A phenylalanine on one helix of the target, a NUDIX hydrolase from the candidate phyla of bacteria, stood out at this site, with both framework and CDR3 side chains of the starting nanobody gathered around its ring. All the complexes described here were modeled, and the binding outcomes are predictions drawn from them, not measurements.

Target: MTSPYTVGAFGIVLNEKKQVLLVLRNDIPFRNLPGGQLEDKESPRDAVIREVKEETGLQVKIDRLVGVYAKNDKNDVVFLFTCSVISGELTLNAEAKDFCWSDFDTLPSNLKQTHRVRLQDFFYASNDQLIMRVQDSSLTK

Starting nanobody: QVQLVESGGGLVQAEGSLRLSCLVSGDYSSNDVLGWYRQAPGKQREFVARILSDGDTKYADSVRGRFTISKDNSKKTLYLQMGSLQPEDTAVYYCRLLSTRVYWGQGTQVTVSS

Modelled complex:
């Protein structure tokens, strides 16, 4: 008998200057990528589009799948996409107290470590490689 | 779809100068971000400099004032002028283009002798 998995989807949302959108959360002192869990009968593509809209106010389109991330210590799988902004404006809400557009070269020090690794994977990966990585959710930084 | 080819590396004495070039070929946008990175043996690849479409530049603290990044859009070429070179600048230097995906060149070796 196995415990059920949860599935998440997160977006590397790029503006025209190719800066990545980072969200400062209300409930933790870290920035992370916009995203969250899939809802019932939702695809990973639809989940990241919905979550970005809910958390940031931006409408995005999916450019490509970057990778799939599992955890050592949780029954959790995360899909990571690159996204481009179609429309909308950054809007504060109950989940997000701030936003920034960050250069990949100087990611902020308060970026959640698991998401920093995912951005580094995107940045340093071969163009043809789909990333498959196992992470430890106990990484606080 | 995009290729990056670095050139201009070599052996140089400390306090010397080199100019690196990176020819960008293929289908890319003027909004894409060009930059230089380097990797010394046994170390992670590190940021050196990048230039935006509007000409805005950013440098790592370790090279500020010694290196100058520039580009020529008509020649599709990125440059890195390196001055006051020190042995710790010894590395493979990589050209990078950031679009909806990231492209890397194969790199060019720079060796600074003491």
């Amino acid at each position: 008998m196995t415990s059920p998995y949860t599935v998440g989807a997160f977006g590397i949302v790029l503006n025209e200057k190719k800066q990545v959108l980072l969200v400062l959360r209300n409930d933790i002192p870290f920035r992370n990528l916009p995203g969250g869990q899939l809802e019932d009968k939702e695809s990973p593509r639809d989940a990241v589009i919905r979550e970005v809209k809910e958390e940031t106010g931006l409408q995005v389109k999916i450019d490509r799948l970057v990778g799939v991330y599992a955890k050592n210590d949780k029954n959790d799988v995360v899909f990571l996409f690159t996204c481009s902004v179609i429309s909308g404006e950054l809007t504060l809400n109950a989940e997000a107290k701030d936003f920034c557009w960050s250069d990949f070269d100087t990611l902020p020090s308060n970026l959640k470590q698991t998401h920093r690794v995912r951005l580094q994977d995107f940045f340093y990966a071969s163009n043809d490689q789909l990333i498959m990585r196992v992470q430890d959710s106990s990484l606080t930084k | 779809q995009v290729q990056l080819v670095e050139s201009g590396g070599g052996l140089v004495q400390a306090e010397g100068s080199l100019r690196l070039s990176c020819l960008v070929s293929g289908d890319y946008s003027s909004n894409d971000v060009l930059g230089w990175y380097r990797q010394a043996p046994g170390k992670q690849r590190e940021f050196v400099a990048r230039i935006l479409s509007d000409g805005d530049t950013k440098y790592a603290d370790s090279v500020r004032g010694r290196f100058t990044i520039s580009k020529d859009n008509s020649k599709k070429t990125l440059y890195l002028q390196m001055g006051s070179l020190q042995p710790e600048d010894t590395a493979v230097y990589y050209c990078r283009l950031l679009s909806t995906r990231v492209y890397w060149g194969q790199g060019t070796q720079v060796t600074v002798s003491s």

That residue was the target's Phe123, numbering sequentially along each chain rather than by an antibody scheme. Each step altered the best design so far, and changed residues always belong to the binder.

The first step changed Lys58 to Tyr in CDR2, where the lysine made a salt bridge with the target's Asp103 and a hydrogen bond to its Thr106. The modeling suggested looser binding than for the starting design. The variant could not be placed reliably, but losing a positive charge beside an aspartate was a plausible cause. Lysine stayed.

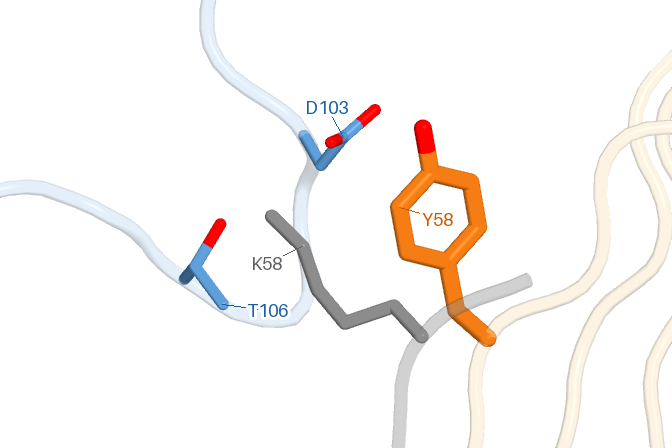
Lys58 to Tyr beside the target's Asp103 and Thr106, with the old side chain gray, the new one orange and target residues blue. Dashes in these pictures mark polar contacts in a single prediction; the description keeps to bonds found in a majority of the models.

Next came Val33 to His in CDR1 and Leu98 to Lys in CDR3. Both old residues lay against the target's Lys18, and the leucine also met its Phe104 and Phe122. With the pair introduced, predicted affinity fell sharply, and both were dropped. No dependable complex emerged. A lysine would probably sit badly between aromatic rings and another lysine, though the histidine may have contributed.

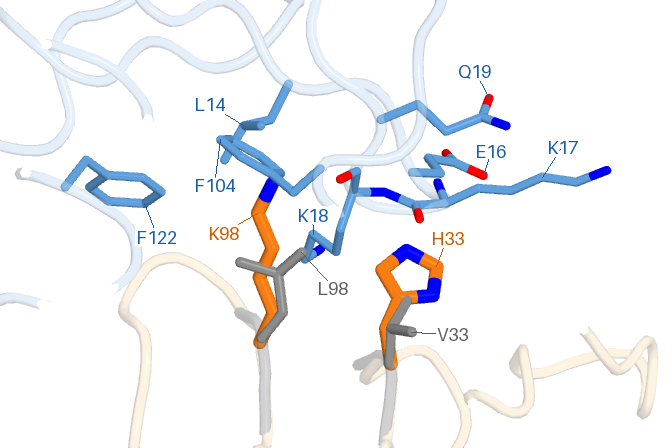
Leu98 to Lys and Val33 to His, laid onto the earlier pose near the target's Lys18, Phe104 and Phe122.

The third step combined Arg96 to Phe, Leu98 to Gly and Arg101 to Glu. Arg96 paired with the target's Asp105 and leaned on Phe123, Leu98 covered the aromatic patch, and Arg101 rested against the target's Arg64 despite their like charges. Binding was expected to decrease greatly, and the variant, with no clear pose, was set aside. Stripping away the leucine side chain and a salt bridge may have outweighed any relief of repulsion.

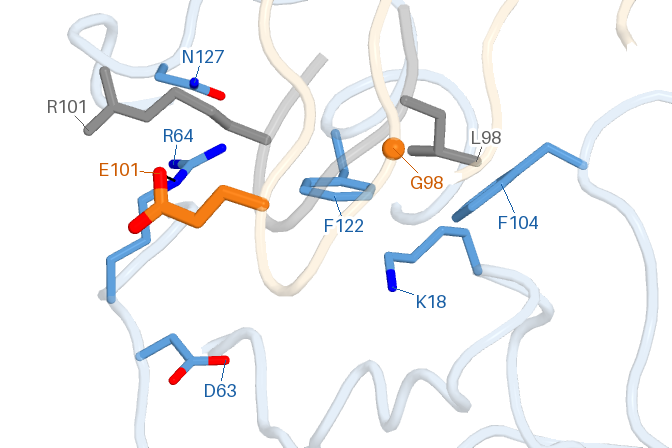
Arg101 to Glu and Leu98 to Gly, with the target's Lys18, Arg64, Phe104 and Phe122.

Arg101 to Tyr, Val102 to Tyr and Tyr103 to Phe followed. On the target, the arginine touched Arg64, the valine Phe122 and Phe123, and the tyrosine Asn127. After these changes the binder was predicted to bind far more loosely, so none was kept. Its placement was uncertain, but a tyrosine could well have been too bulky for the valine's seat against the rings.

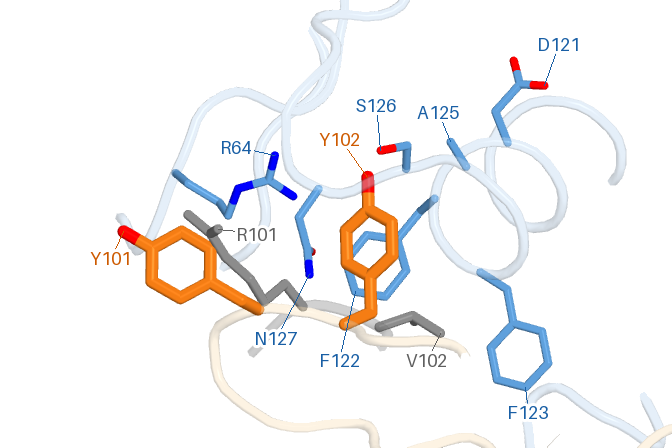
Val102 to Tyr and Arg101 to Tyr, with the target's Arg64, Phe122, Phe123 and Asn127.

The fifth step made Arg96 to Lys, Ser99 to Thr and Thr100 to Gly. Arg96 still engaged the target's Asp105 and Phe123, Ser99 grazed its Leu14 and Lys18, and Thr100 lay against its Asp63. The set was computed to be strongly detrimental and was discarded. Without a trustworthy structure, I could only suspect that glycine loosened the loop or that lysine reproduced the arginine's contacts poorly.

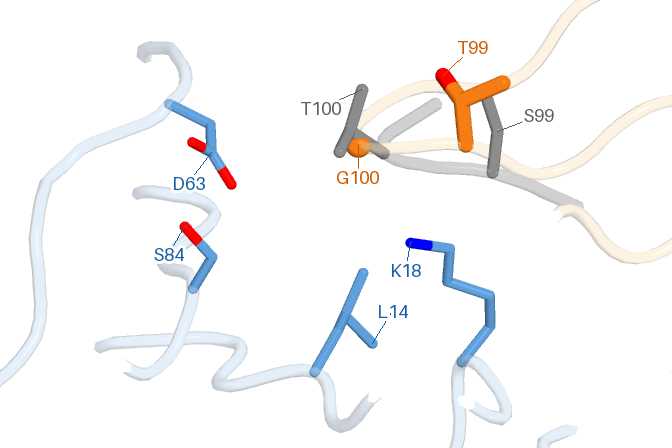
Thr100 to Gly and Ser99 to Thr, with the target's Leu14, Lys18 and Asp63.

Then came Thr100 to Ser with Arg101 to Tyr, at the positions facing the target's Asp63 and Arg64. The predicted verdict was improved binding, and this became the best design so far. Ser100 hydrogen-bonded to Asp63 and made a backbone hydrogen bond to Arg64, while Tyr101 lay against Arg64 and the target's Asn127. Elsewhere, the binder's Asp54 gained a salt bridge to the target's Lys17, and its Val102 gained a backbone hydrogen bond to Asn127 as its Tyr103 eased away from that residue. Replacing a repelling charge with a ring that can stack on arginine probably helped, although the two changes could not be credited separately.

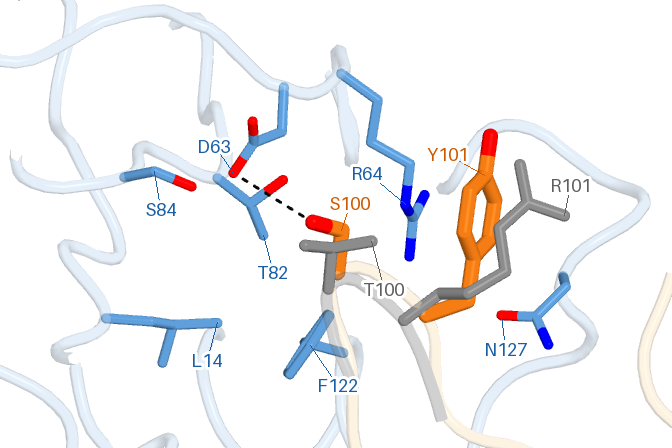
Thr100 to Ser and Arg101 to Tyr, with the target's Asp63, Arg64 and Asn127.

On that background, the seventh step tried Asp54 to Arg, Arg96 to Trp and Ser99 to Glu. Asp54 held its new bridge, Arg96 now simply rested on the target's Phe123, and Ser99 skimmed the target's Leu14, Lys18 and Phe122. The modeling suggested much looser binding, and the trio was rejected. The pose was unresolved; an arginine facing the target's Lys17 and crowding from the larger side chains were both possible causes.

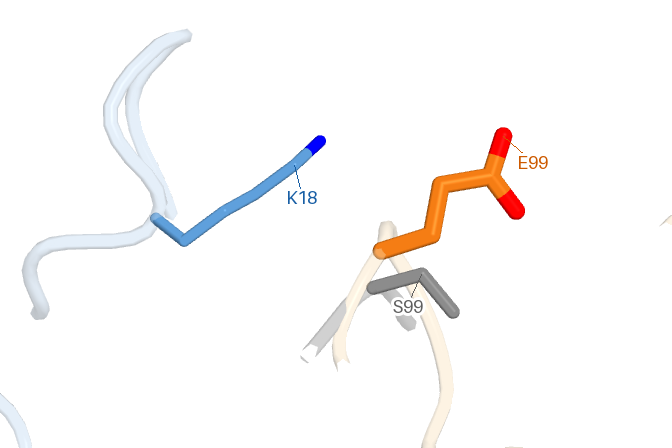
Ser99 to Glu beside the target's Lys18.

Val102 to Ile added a single carbon to a residue that sat on the target's Phe122 and Phe123 and bonded through its backbone to Asn127. With isoleucine introduced, predicted affinity fell, so valine remained. Those contacts all survived, and the binder's Arg45 even gained one with the target's Tyr124. The contacts did not explain the loss, though a tight fit might.

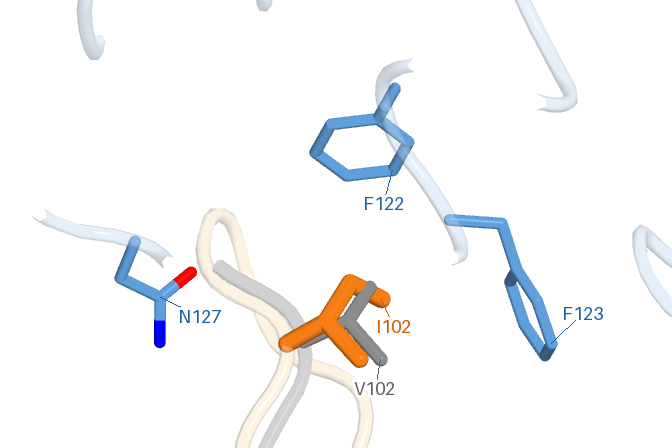
Val102 to Ile, with the target's Phe122, Phe123 and Asn127.

The ninth step joined Arg50 to Asn, Val102 to Lys and Tyr103 to Leu. Arg50 formed a salt bridge with the target's Asp103, Val102 sat on the paired phenylalanines, and Tyr103 just brushed the target's Asn127. Binding was expected to drop steeply, and the changes were abandoned. No convincing pose was found. Removing a salt bridge and pushing a charge against aromatic rings could each have been costly.

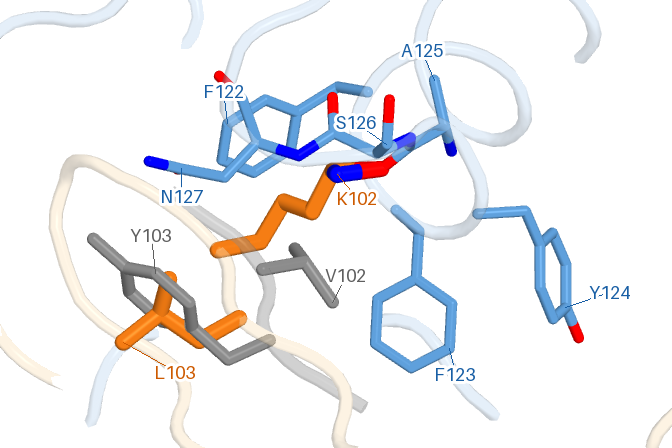
Val102 to Lys and Tyr103 to Leu, with the target's Phe122, Phe123, Tyr124 and Asn127.

Ser99 to Arg altered a residue in only glancing contact with the target's Leu14, Lys18 and Phe122. Afterward the binder was predicted to bind much more loosely, and serine was retained. The arginine found no substantial contact, and the backbone hydrogen bond from the binder's Val102 to the target's Asn127 disappeared. A long cation near Lys18 may have displaced the loop.

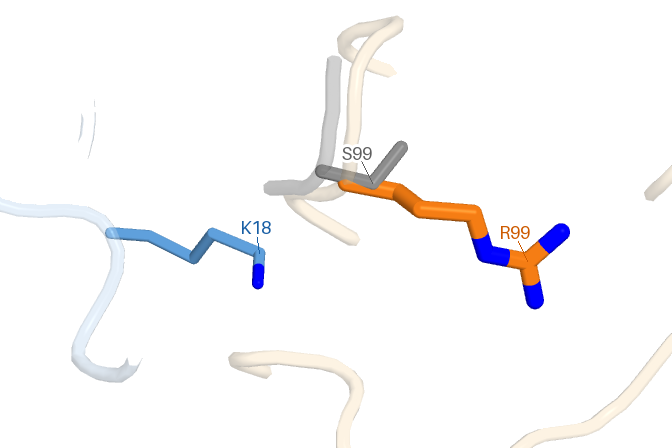
Ser99 to Arg beside the target's Lys18.

Leu98 to Lys was then made alone, at the position lying against the target's Lys18, Phe104 and Phe122. It was computed to be severely detrimental, and leucine stayed. Although the complex could not be modeled with confidence, the result showed that this change needed no help from His33 to do harm, presumably because it put a charge on a hydrophobic patch.

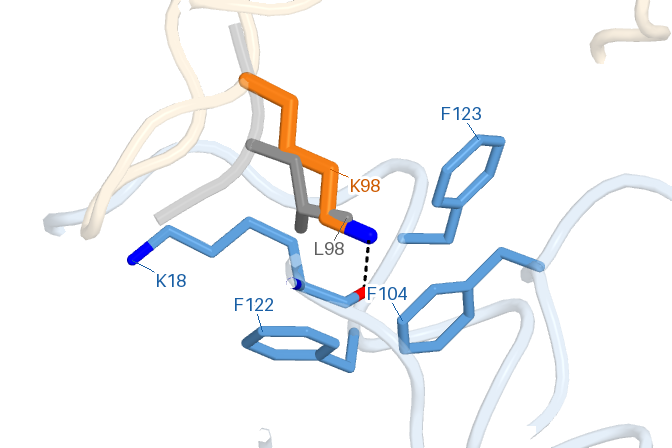
Leu98 to Lys, with the target's Lys18, Phe104, Phe122 and Phe123.

The twelfth step, Val102 to Met, returned to the seat on the target's Phe122 and Phe123. The predicted verdict was greatly reduced binding, and valine again remained. Methionine kept the valine's contacts, while the binder's Arg45 and Tyr103 picked up the target's Tyr124 and Asn127, respectively. Nothing there accounted for the drop, but alongside isoleucine it suggested a preference for a compact side chain.

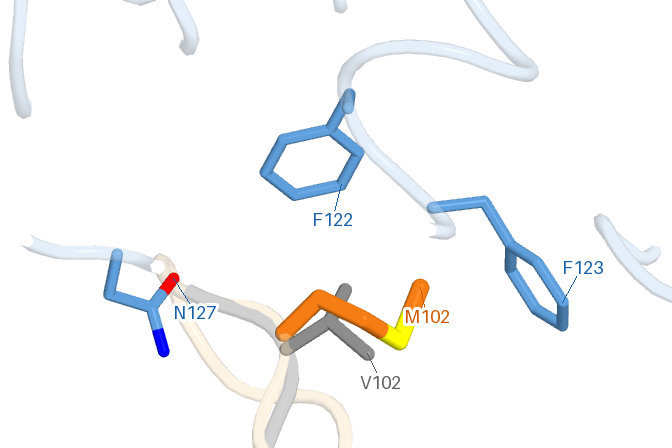
Val102 to Met, with the target's Phe122, Phe123 and Asn127.

Arg50 to Val replaced the CDR2 arginine paired with the target's Asp103. The modeling suggested far looser binding, so arginine was kept. There was no reliable pose to inspect, but a short hydrocarbon cannot pair with a carboxylate, and the missing salt bridge was the likely cause.

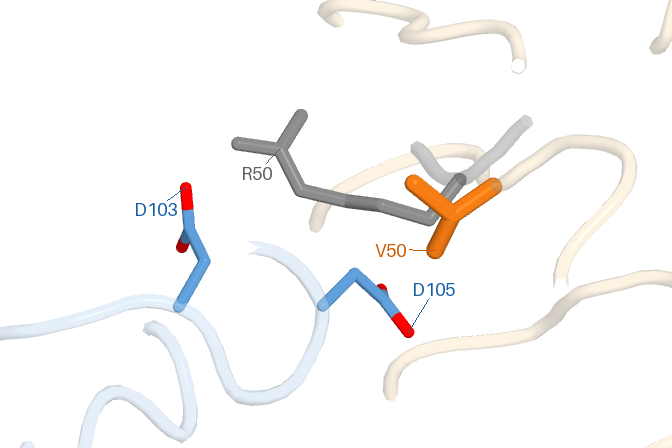
Arg50 to Val, with the target's Asp103 and Asp105.

Nearby, Leu52 to Tyr changed a residue resting on the target's Lys17. With tyrosine introduced, predicted affinity rose greatly, making this the best design so far. The ring kept the Lys17 contact and the tyrosine added a hydrogen bond to the target's Asp103. The binder's Val33, Tyr37 and Arg50 also settled against the target's Lys17, Asp105 and Asp103, respectively, although Lys58 lost its bond to the target's Thr106. Tyrosine probably suited the spot by offering both a flat face for the lysine and a hydroxyl for the acid.

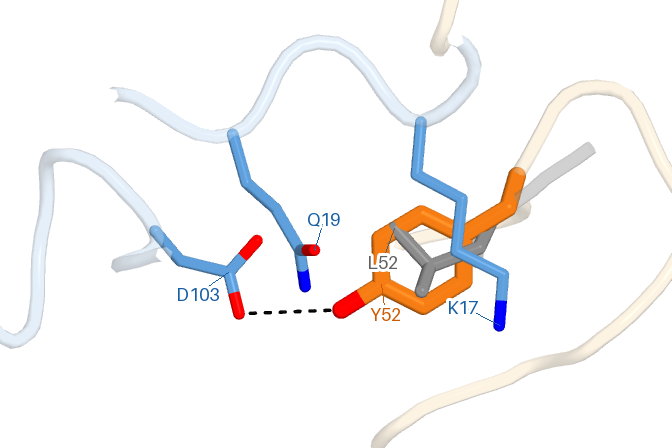
Leu52 to Tyr, with the target's Lys17, Gln19 and Asp103.

The fifteenth step paired Tyr52 to Val with Ser100 to Asp. The tyrosine spanned the target's Lys17 and Asp103, while the serine touched its Asp63 and bonded through the backbone to Arg64. Binding was expected to decrease markedly, and neither change was adopted. The geometry was uncertain, but valine lacks the hydroxyl, and an aspartate would probably repel Asp63.

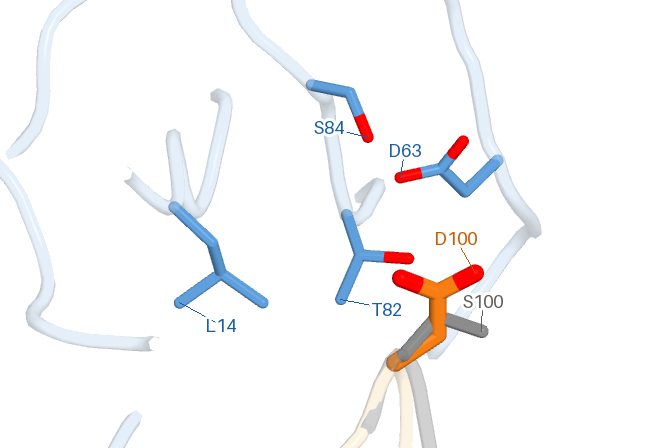
Ser100 to Asp, laid onto the earlier pose near the target's Leu14, Asp63, Thr82 and Ser84.

Asn31 to Ser, Lys58 to Arg and Arg96 to Phe came together next. Asn31 hardly reached the target's Glu16 and Lys18, Lys58 now only grazed its Asp103, and Arg96 lay on its Phe123. After these changes the binder was predicted to bind tighter, and all three were carried forward. Ser31 and Arg58 stayed peripheral, while Phe96 rested on Phe123. The binder's Tyr37 lost its hydrogen bond and packing with the target's Asp105, and Val33 left the target's Lys17. Aromatic pairing may have outweighed those losses, but no variant isolated it, and Phe96 had also been in the unsuccessful third step.

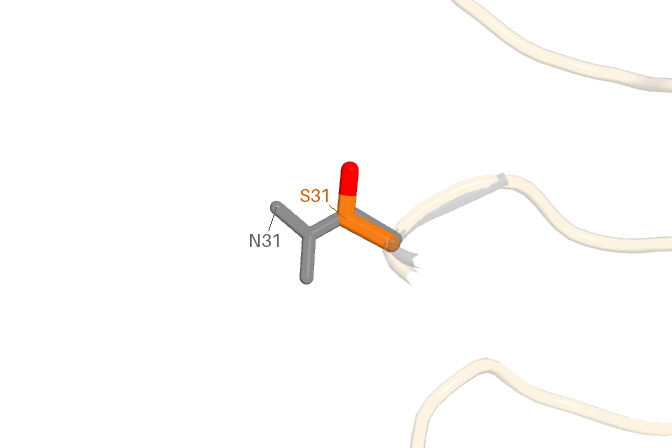
Asn31 to Ser, with no target residue close enough to be drawn.

Ser31 to Leu changed the same CDR1 position, still on the fringe of the target's Glu16 and Lys18. It was computed to be roughly neutral, and serine stayed. Leucine made equally faint contact, so the position probably contributed little.

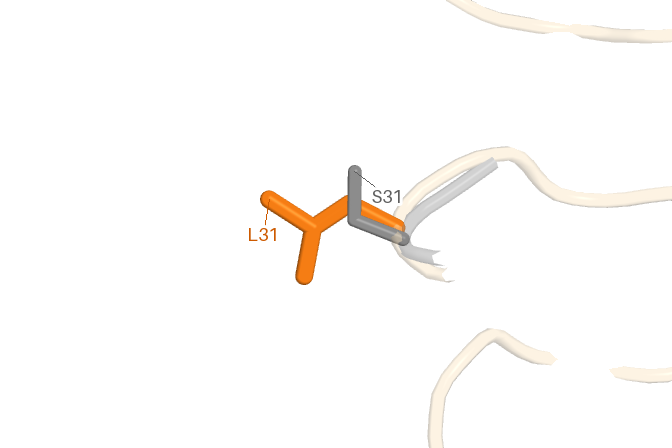
Ser31 to Leu, with no target residue near enough to be shown.

The best design overall came from the sixteenth step. It carried Ser31, Tyr52, Arg58, Phe96, Ser100 and Tyr101, had a confidently modeled interface, and was predicted to bind far better than the starting nanobody.

Final design: QVQLVESGGGLVQAEGSLRLSCLVSGDYSSSDVLGWYRQAPGKQREFVARIYSDGDTRYADSVRGRFTISKDNSKKTLYLQMGSLQPEDTAVYYCFLLSSYVYWGQGTQVTVSS

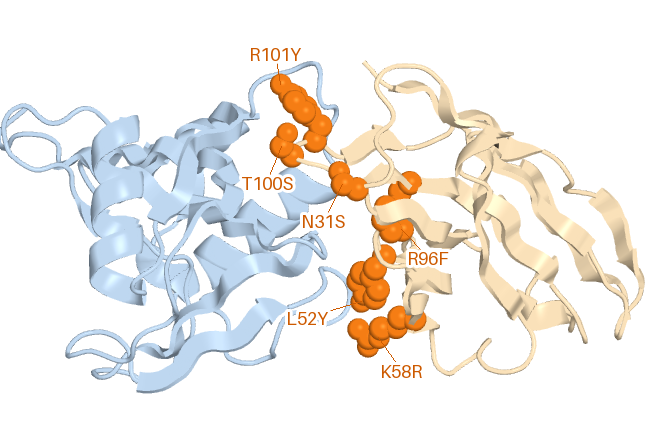
The whole final complex, with the target pale blue, the binder pale orange and the side chains that differ from the start as orange spheres.

Taken together, the predictions favored a closely fitted hydrophobic center. The binder's Leu98 covered the target's Lys18, Phe104 and Phe122, its compact Val102 sat on Phe122 and Phe123, and its aromatic Tyr37, Phe96 and Trp104 surrounded Phe123, the tryptophan also hydrogen-bonding to that residue's backbone.

Around this center they favored complementary polar groups: an arginine at binder position 50 for the target's Asp103 and Asp105, and a tyrosine at 52 spanning the target's Asp103 and Lys17, with the binder's Asp56 also pairing with that lysine. Opposite the target's Asp63 and Arg64, they preferred a small neutral residue at 100 together with a tyrosine at 101. Position 31 appeared tolerant. They disfavored lysine at 98, arginine at 99, the loss of Arg50 and every larger residue tried at 102, even hydrophobic ones that preserved the valine's contacts.